# Shaping a helical minibinder against RadC

A leucine near the end of a helix marks this site on the DNA repair protein RadC. It belongs to a hydrophobic patch bordered by arginines and acidic side chains, and an 80-residue helical minibinder is modelled against it.

Target sequence: MPKKKPKSKGIVSWPETERPREKLLHSGPESLSDGELLAVLVRIGKKGQSAEDLGRQILTQFNGISGIERAHIEELLSVSGMGIAKAAQLKAAIEIGKRIRMQDFRPRNFANAADLATYIRPKFEGKRHEIFLTILLDGQNQLLAERTIAEGIPTQATVYIRRVMEEALRVSASAFVVVHNHPSGNPTPSSGDDDTTYDLKQAADLLNLIFLDHIIIGSGNTYYSYAENDKL

Starting binder: SDEEEELEEIAEQILARLSPEQRELFDRLVESVLGGEIDVEGFNELKDLIREQNPDEEEVEEVIQLIRPFIALLIKILAQ

Here is the predicted structure of the unmutated complex.
């Protein structure tokens, strides 16, 4: 009867280069580099290339995780070894992360510009065009709905104003905030932004709705609040 | 519907309180809403005319407080 032999060298030793999936299980996901996380998501490399090598290639080609977020799916598919399934997995994982950030940062006071900007910013990440949305609130300033009013297509300011009022009335909102981004990264209001803000205020007053703020999202953590600047 | 009946009831109260000239401005405001806009300048003109023609601020405010929910309800119905 052969005796049970201890594994060599005392403690259980892992290979010096642990595979990303196994490293995640033993050391937690925070122990992985960005390339190792991507390797877990893509799972299988191509012939002659490991999943780790593919992950590093994607990071390099797209200039990090944020570049992958901004990439169109066609750009991801241009990478050798990236098929539709792998590209879809990457985009889905990024979308899940976006949704988690929005849930984790839900503000207690939707009238606070800094908190609201932090909460809503993920809606604009990876976008190359203007998005105009409204946040619709009840009489206690609690969230009723978030509505995209316009995305990417220039339109008349009167159309934006009517759509905001319609959405607010549809959900019986008492108050609202409007938010948009400048893809340039500069949150400084344009004259068109000022005109839209003025027209929204006039329409809100007509309809007895409380217009709490207009927030412009810039790059990084920058934003402009009309309410904070006494311009509402 | 109940909302359409409410709209008609409010409209009757408004029209009973407006002069012919004021009614013309109110009709234009309603037409702007039906056309997918909100003529805020037209609303302000209507308010100014009502105040100009009626020295009783309480009566002026009563009419304005009928017009606001009327326009809101009209937009809500059209948005459904």
């Amino acid at each position: 009867m052969p005796k049970k032999k201890p594994k060599s060298k005392g403690i259980v030793s892992w290979p010096e280069t642990e595979r990303p999936r196994e490293k995640l299980l033993h050391s937690g996901p925070e122990s992985l580099s960005d390339g190792e996380l991507l390797a877990v998501l893509v799972r299988i490399g191509k012939k002659g290339q490991s999943a780790e090598d593919l992950g590093r290639q994607i990071l390099t080609q797209f200039n990090g995780i944020s570049g992958i977020e901004r990439a169109h799916i066609e750009e991801l598919l241009s990478v050798s070894g990236m098929g539709i399934a792998k590209a879809a997995q990457l985009k889905a994982a990024i979308e899940i992360g976006k949704r988690i950030r929005m849930q984790d940062f839900r503000p207690r006071n939707f009238a606070n510009a800094a908190d609201l900007a932090t909460y809503i910013r993920p809606k604009f990440e990876g976008k190359r065009h203007e998005i105009f949305l409204t946040i619709l609130l009840d009489g206690q300033n609690q969230l009723l709905a978030e509505r995209t009013i316009a995305e990417g297509i220039p339109t008349q300011a009167t159309v934006y104003i009517r759509r905001v009022m319609e959405e607010a009335l549809r959900v019986s909102a008492s108050a609202f905030v409007v938010v948009h981004n400048h893809p340039s990264g500069n949150p400084t209001p344009s004259s068109g932004d000022d005109d839209t803000t003025y027209d929204l205020k006039q329409a809100a007053d007509l309809l007895n709705l409380i217009f709490l703020d207009h927030i412009i999202i810039g790059s990084g953590n920058t934003y402009y609040s009309y309410a904070e600047n006494d311009k509402l | 519907s109940d909302e359409e009946e409410e709209l008609e009831e409010i409209a009757e109260q408004i029209l009973a309180r407006l002069s012919p000239e004021q009614r013309e401005l109110f009709d234009r405001l309603v037409e702007s809403v039906l056309g997918g806009e909100i003529d805020v300048e037209g609303f302000n003109e209507l308010k100014d005319l009502i105040r100009e023609q009626n020295p009783d601020e309480e009566e002026v405010e009563e009419v304005i407080q009928l017009i606001r929910p009327f326009i809101a309800l009209l937009i809500k119905i059209l948005a459904q």

All structures and outcomes here are computed, and none has been tested by experiment.

That leucine is the target's L206, and the binder's F43, R68 and I71 all meet it. Binder I38 and I75 cover neighbouring hydrophobic residues, while the backbone around the loop between helices 2 and 3 hydrogen-bonds to target R162. Each round is made from, and compared with, the best design so far, which I call the baseline. Substitutions are always in the binder.

## F43W

F43, on helix 3, packs against target L206. Tryptophan here likely makes a tighter binder than the starting design, and it becomes the baseline.

W43 keeps the L206 contact and adds a hydrogen bond to target D205. Around it, binder L29 now reaches L206, N44 hydrogen-bonds to target Q202 and K47 forms a salt bridge with D205, although R68 gives up its bond to the L206 backbone. The indole probably suits this boundary because it offers a broad face to the leucine and an NH to the aspartate.

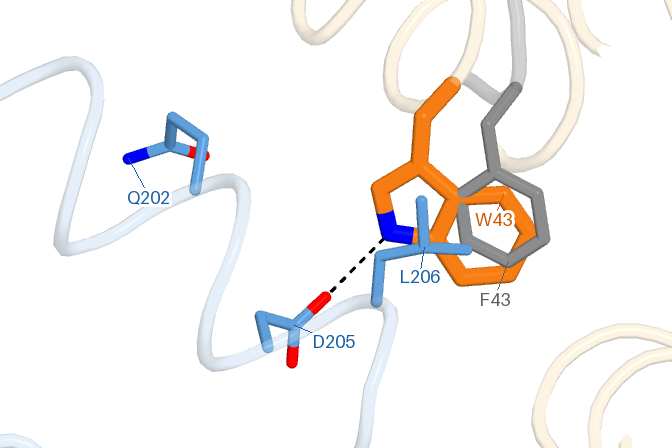
F43W beside target Q202, D205 and L206, with the old side chain gray, the new one orange and the target's residues blue. Each close-up shows one of several predicted models, with close polar atoms joined by dashes; only those that persist from model to model count as bonds in the text.

## L29M

L29, on helix 2, rests against target L206. Should it become methionine, recognition of the target is predicted to deteriorate sharply.

M29 finds no lasting contact. Binder R68 gains contacts with target L206 and L207, but the polar links from W43, N44 and K47 all disappear. Branched leucine may brace this corner in a way that flexible methionine cannot.

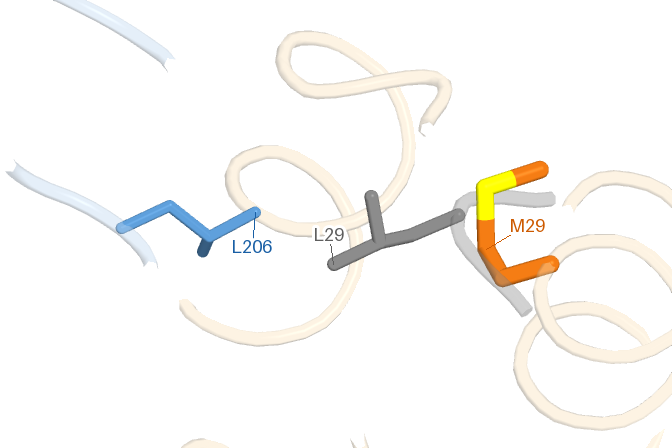
L29M near target L206.

## W43V

W43 both covers target L206 and bonds to D205. If I had to sum up the prediction for valine, it would be "much worse".

V43 still touches L206 but cannot make the side-chain hydrogen bond, and the contacts from binder L29, N44 and K47 go too. A hydrophobic touch alone is apparently not enough here.

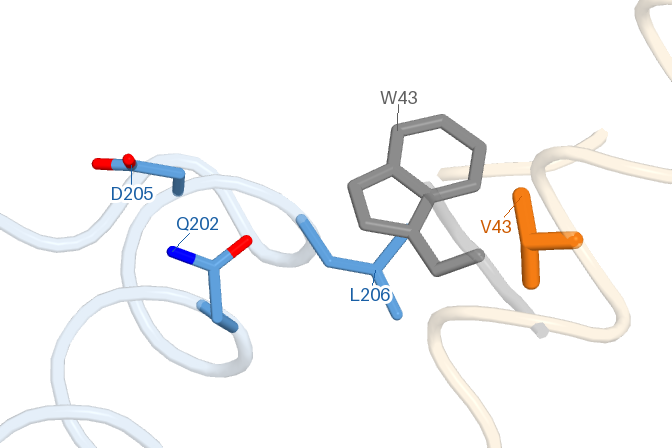
W43V with target Q202, D205 and L206.

## N44D, R68M and K76R

N44 hydrogen-bonds to target Q202. On helix 4, R68 engages target D205 through a salt bridge and a backbone hydrogen bond while lying against L206 and N208, and K76 leans on L169. Together these substitutions likely make a far looser binder than the baseline.

The complex no longer settles into a reliable arrangement. Removing a positive charge and adding a negative one near D205 is a plausible cause, but I cannot separate the three changes.

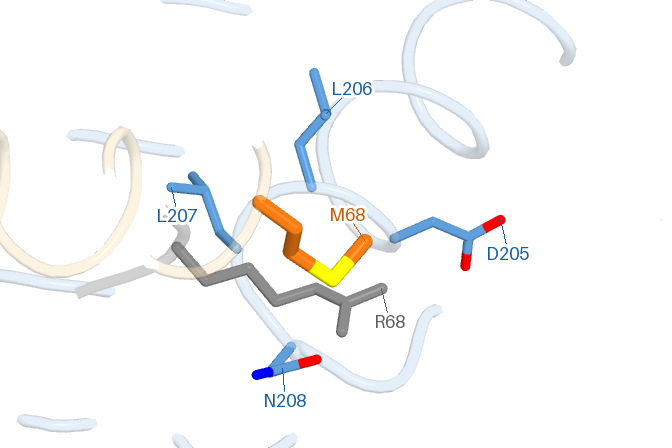
R68M with target D205, L206, L207 and N208.

## G36N

G36, in the loop after helix 2, only grazes target R162. With asparagine in its place, predicted recognition continues essentially unaltered, and the baseline keeps its glycine.

N36 brushes R162 and E166 without engaging either. The position seems to have room for a small polar side chain but little use for it.

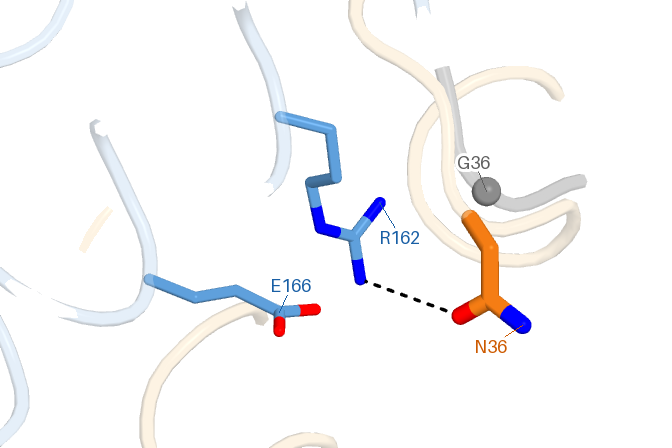
G36N near target R162 and E166.

## V60A

V60, on helix 4, has no persistent contact with the target. In a word, the computed effect of alanine is neutral, so the baseline stands.

A60 also stays clear of the target, and the binder presumably tolerates the smaller side chain.

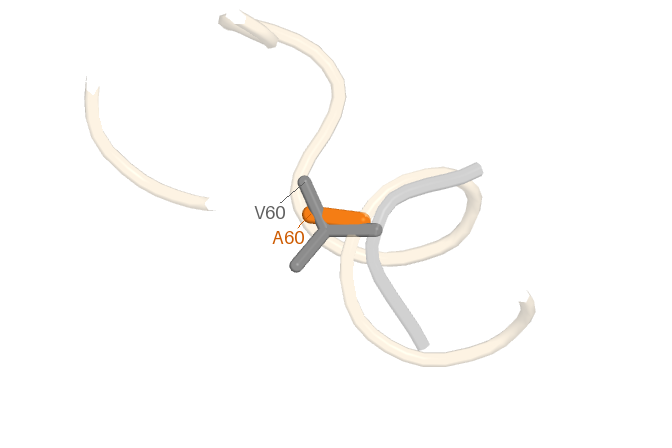
V60A, with no target residue close enough to draw.

## S19N, W43F and N44Q

S19 sits in a loop off the interface, whereas W43 meets target D205 and L206, and N44 bonds to Q202. This trio is expected to loosen binding considerably.

F43 retains only the packing on L206, neither N19 nor Q44 holds on to the target, and binder L29 slips off L206. R68 recovers its bond to the L206 backbone. The loss fits the earlier preference for tryptophan, though the other substitutions may contribute.

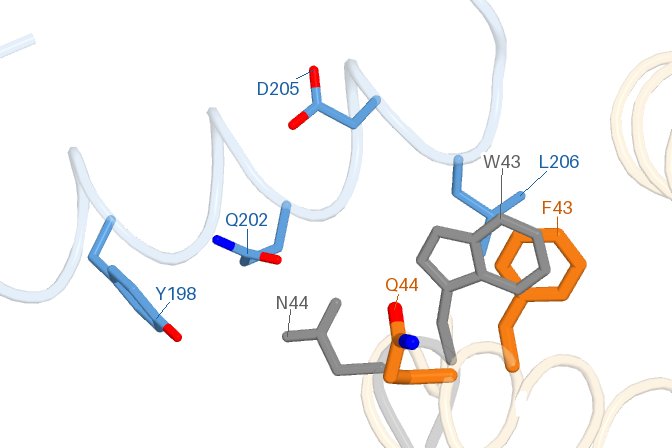
W43F and N44Q with target Y198, Q202, D205 and L206.

## E37Q, K47Y and I75F

The backbone of loop residue E37 bonds to target R162, K47 pairs with D205, and I75 on helix 4 nestles among E166, L169 and L207. Should all three be replaced in this way, modelled recognition falls off steeply.

No convincing binding mode emerges. Tyrosine cannot supply the salt bridge and phenylalanine may crowd the patch, but neither is tested alone.

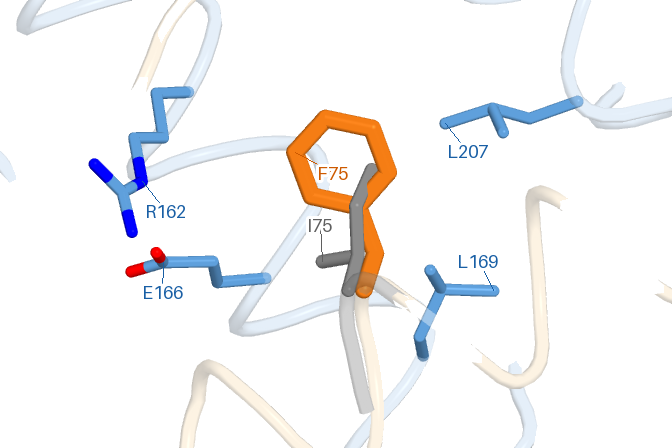
I75F with target R162, E166, L169 and L207.

## I67A, R68S and K76H

I67 skims target L206, R68 spans D205, L206 and N208, and K76 touches L169. My summary of this prediction is "far worse".

A67 and H76 make no stable contact, and S68 manages only a hydrogen bond to the L206 backbone. Binder W43 loses its bond to D205, while I75 shifts from target L207 toward R162. Helix 4 may sit differently without its longer side chains, although the blame cannot be assigned to any one of them.

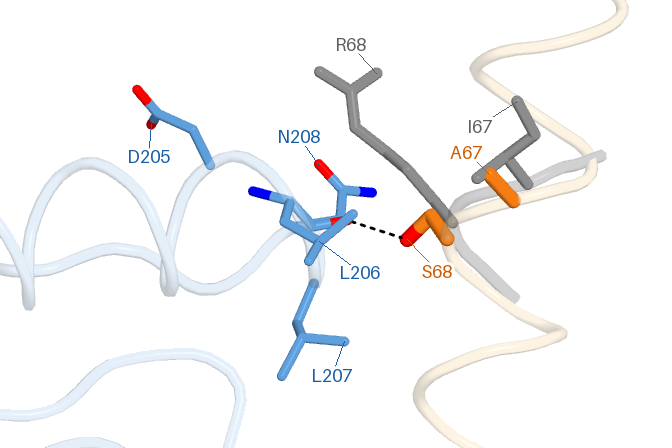
R68S and I67A with target D205, L206, L207 and N208.

## V33T, I75V and A79G

V33, on helix 2, bonds to target R162 through its backbone. I75 covers E166, L169 and L207, and A79 touches E166 while its backbone bonds to R170. The combination likely gives a much looser binder.

Its position on the target becomes uncertain. Each change removes nonpolar surface, and glycine may also fray the end of helix 4, so several causes could be at work.

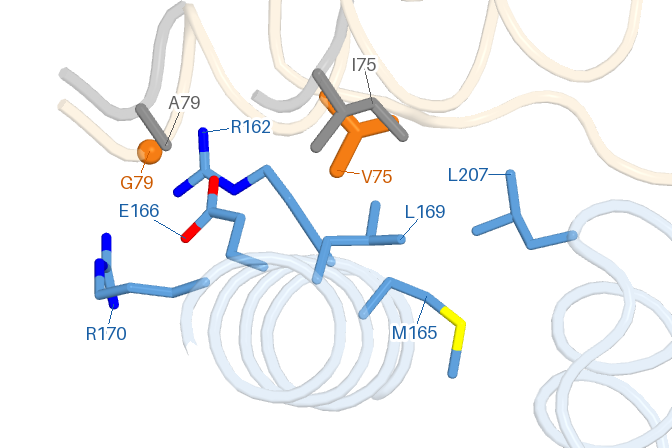
I75V and A79G with target R162, M165, E166, L169, R170 and L207.

## I38T

I38 reaches from the loop to pack on target R162 and M165. Should it become threonine, recognition is expected to deteriorate markedly.

T38 keeps only M165. Farther away, binder L29 loses target L206, and both I71 and I75 lose L207. A shorter, polar side chain probably fills this hydrophobic spot poorly and unsettles the neighbouring packing.

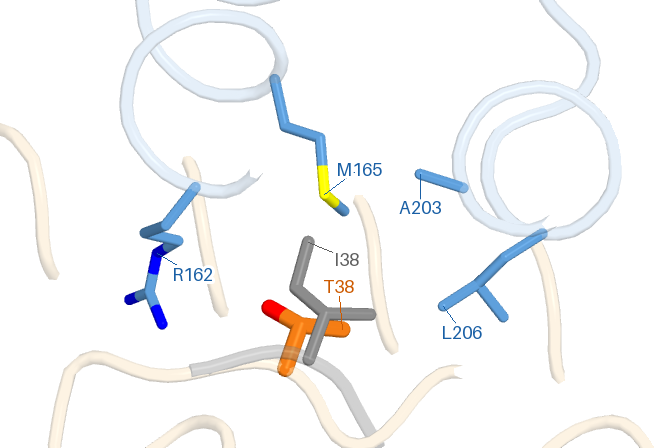
I38T with target R162, M165, A203 and L206.

## R68D

R68 holds target D205 by both side chain and backbone and lies along L206 and N208. For aspartate, the computed verdict is "much worse".

There is no trustworthy docked structure to inspect. Aspartate would bring a negative charge toward D205 and cannot donate the hydrogen bond, which plausibly explains the loss.

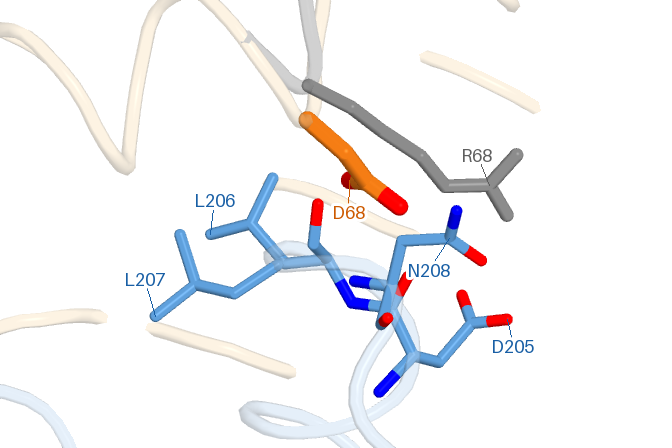
R68D, laid onto the baseline's pose, with target D205, L206, L207 and N208.

## I38W

I38, again, lies against target R162 and M165. Tryptophan likely makes the binder far looser than the baseline.

The model cannot place this variant with confidence, perhaps because the indole is too bulky. Taken with threonine, this suggests a need for a medium-sized hydrophobic side chain.

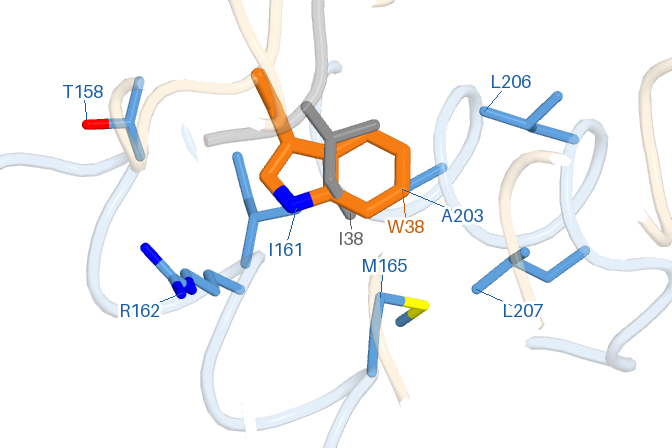
I38W among target I161, R162, M165, A203, L206 and L207.

## R68W

R68 combines polar bonds to target D205 with packing on L206 and N208. Should tryptophan replace it, predicted recognition deteriorates severely.

Again no dependable pose results. Tryptophan offers surface but lacks arginine's charge and flexible reach. Methionine, serine and aspartate also lack that combination, so it is probably what this position needs.

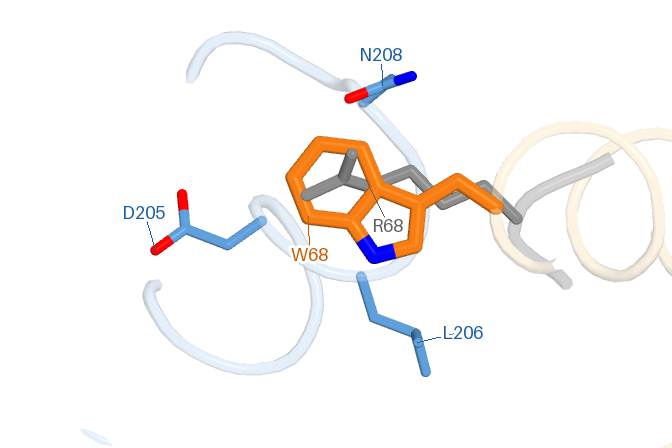
R68W with target D205, L206 and N208.

## E37G, I71F and A79L

E37 bonds to target R162 through its backbone, I71 on helix 4 packs on L206 and L207, and A79 meets E166 and R170. In a word, the prediction is "better", and all three substitutions enter the baseline.

G37 preserves the backbone bond, which needs no side chain. F71 packs on L206 but no longer on L207, and L79 lies against E166 and R170, without the former backbone bond. Binder I38 gains target A203, while A72 leaves L169 and I75 leaves E166. The larger hydrophobic side chains may cover the patch more fully, but the contacts are mixed and no single substitution can take the credit.

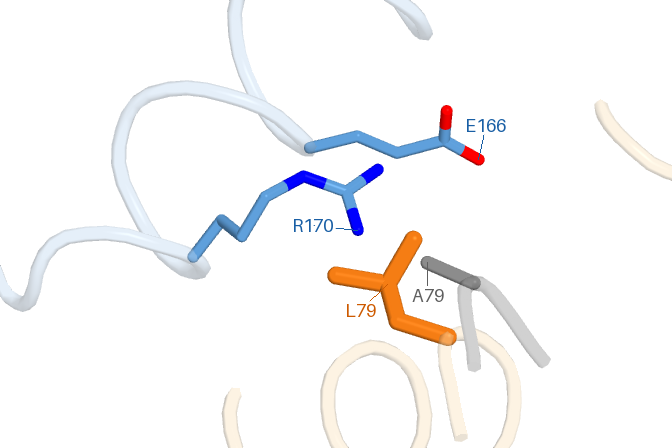
A79L with target E166 and R170.

## What this target wants

The best design carries E37G, F43W, I71F and A79L, and is predicted to bind better than the start, with a confidently modelled interface.

Final binder: SDEEEELEEIAEQILARLSPEQRELFDRLVESVLGGGIDVEGWNELKDLIREQNPDEEEVEEVIQLIRPFFALLIKILLQ

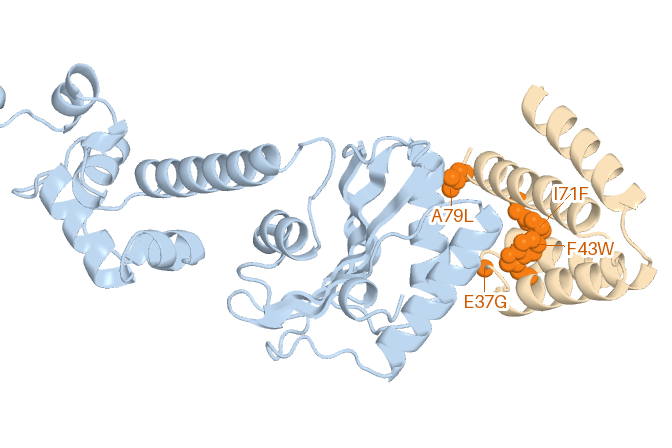
The final complex, with the target pale blue, the binder pale orange and the side chains that differ from the start as orange spheres.

The predictions favor surrounding target L206 with binder L29, W43 and F71, and meeting the adjacent D205 with the W43 hydrogen bond and the positive charges of K47 and R68. Binder V40 and N44 extend this face toward target Y198, D199, Q202 and A203.

Across the site, they favor a medium-sized hydrophobic residue at binder position 38, against target R162, M165 and A203, with backbone bonds from positions 33 and 37 to R162. Binder I75 covers target L169 and L207, and L79 rests on E166 and R170, though positions 71, 75 and 79 are only ever changed in combination.

The clearest things to avoid are methionine at 29, a polar or very bulky residue at 38, a smaller side chain at 43, and an acidic or aromatic replacement for R68. Positions 36 and 60 appear indifferent to the modest changes tried.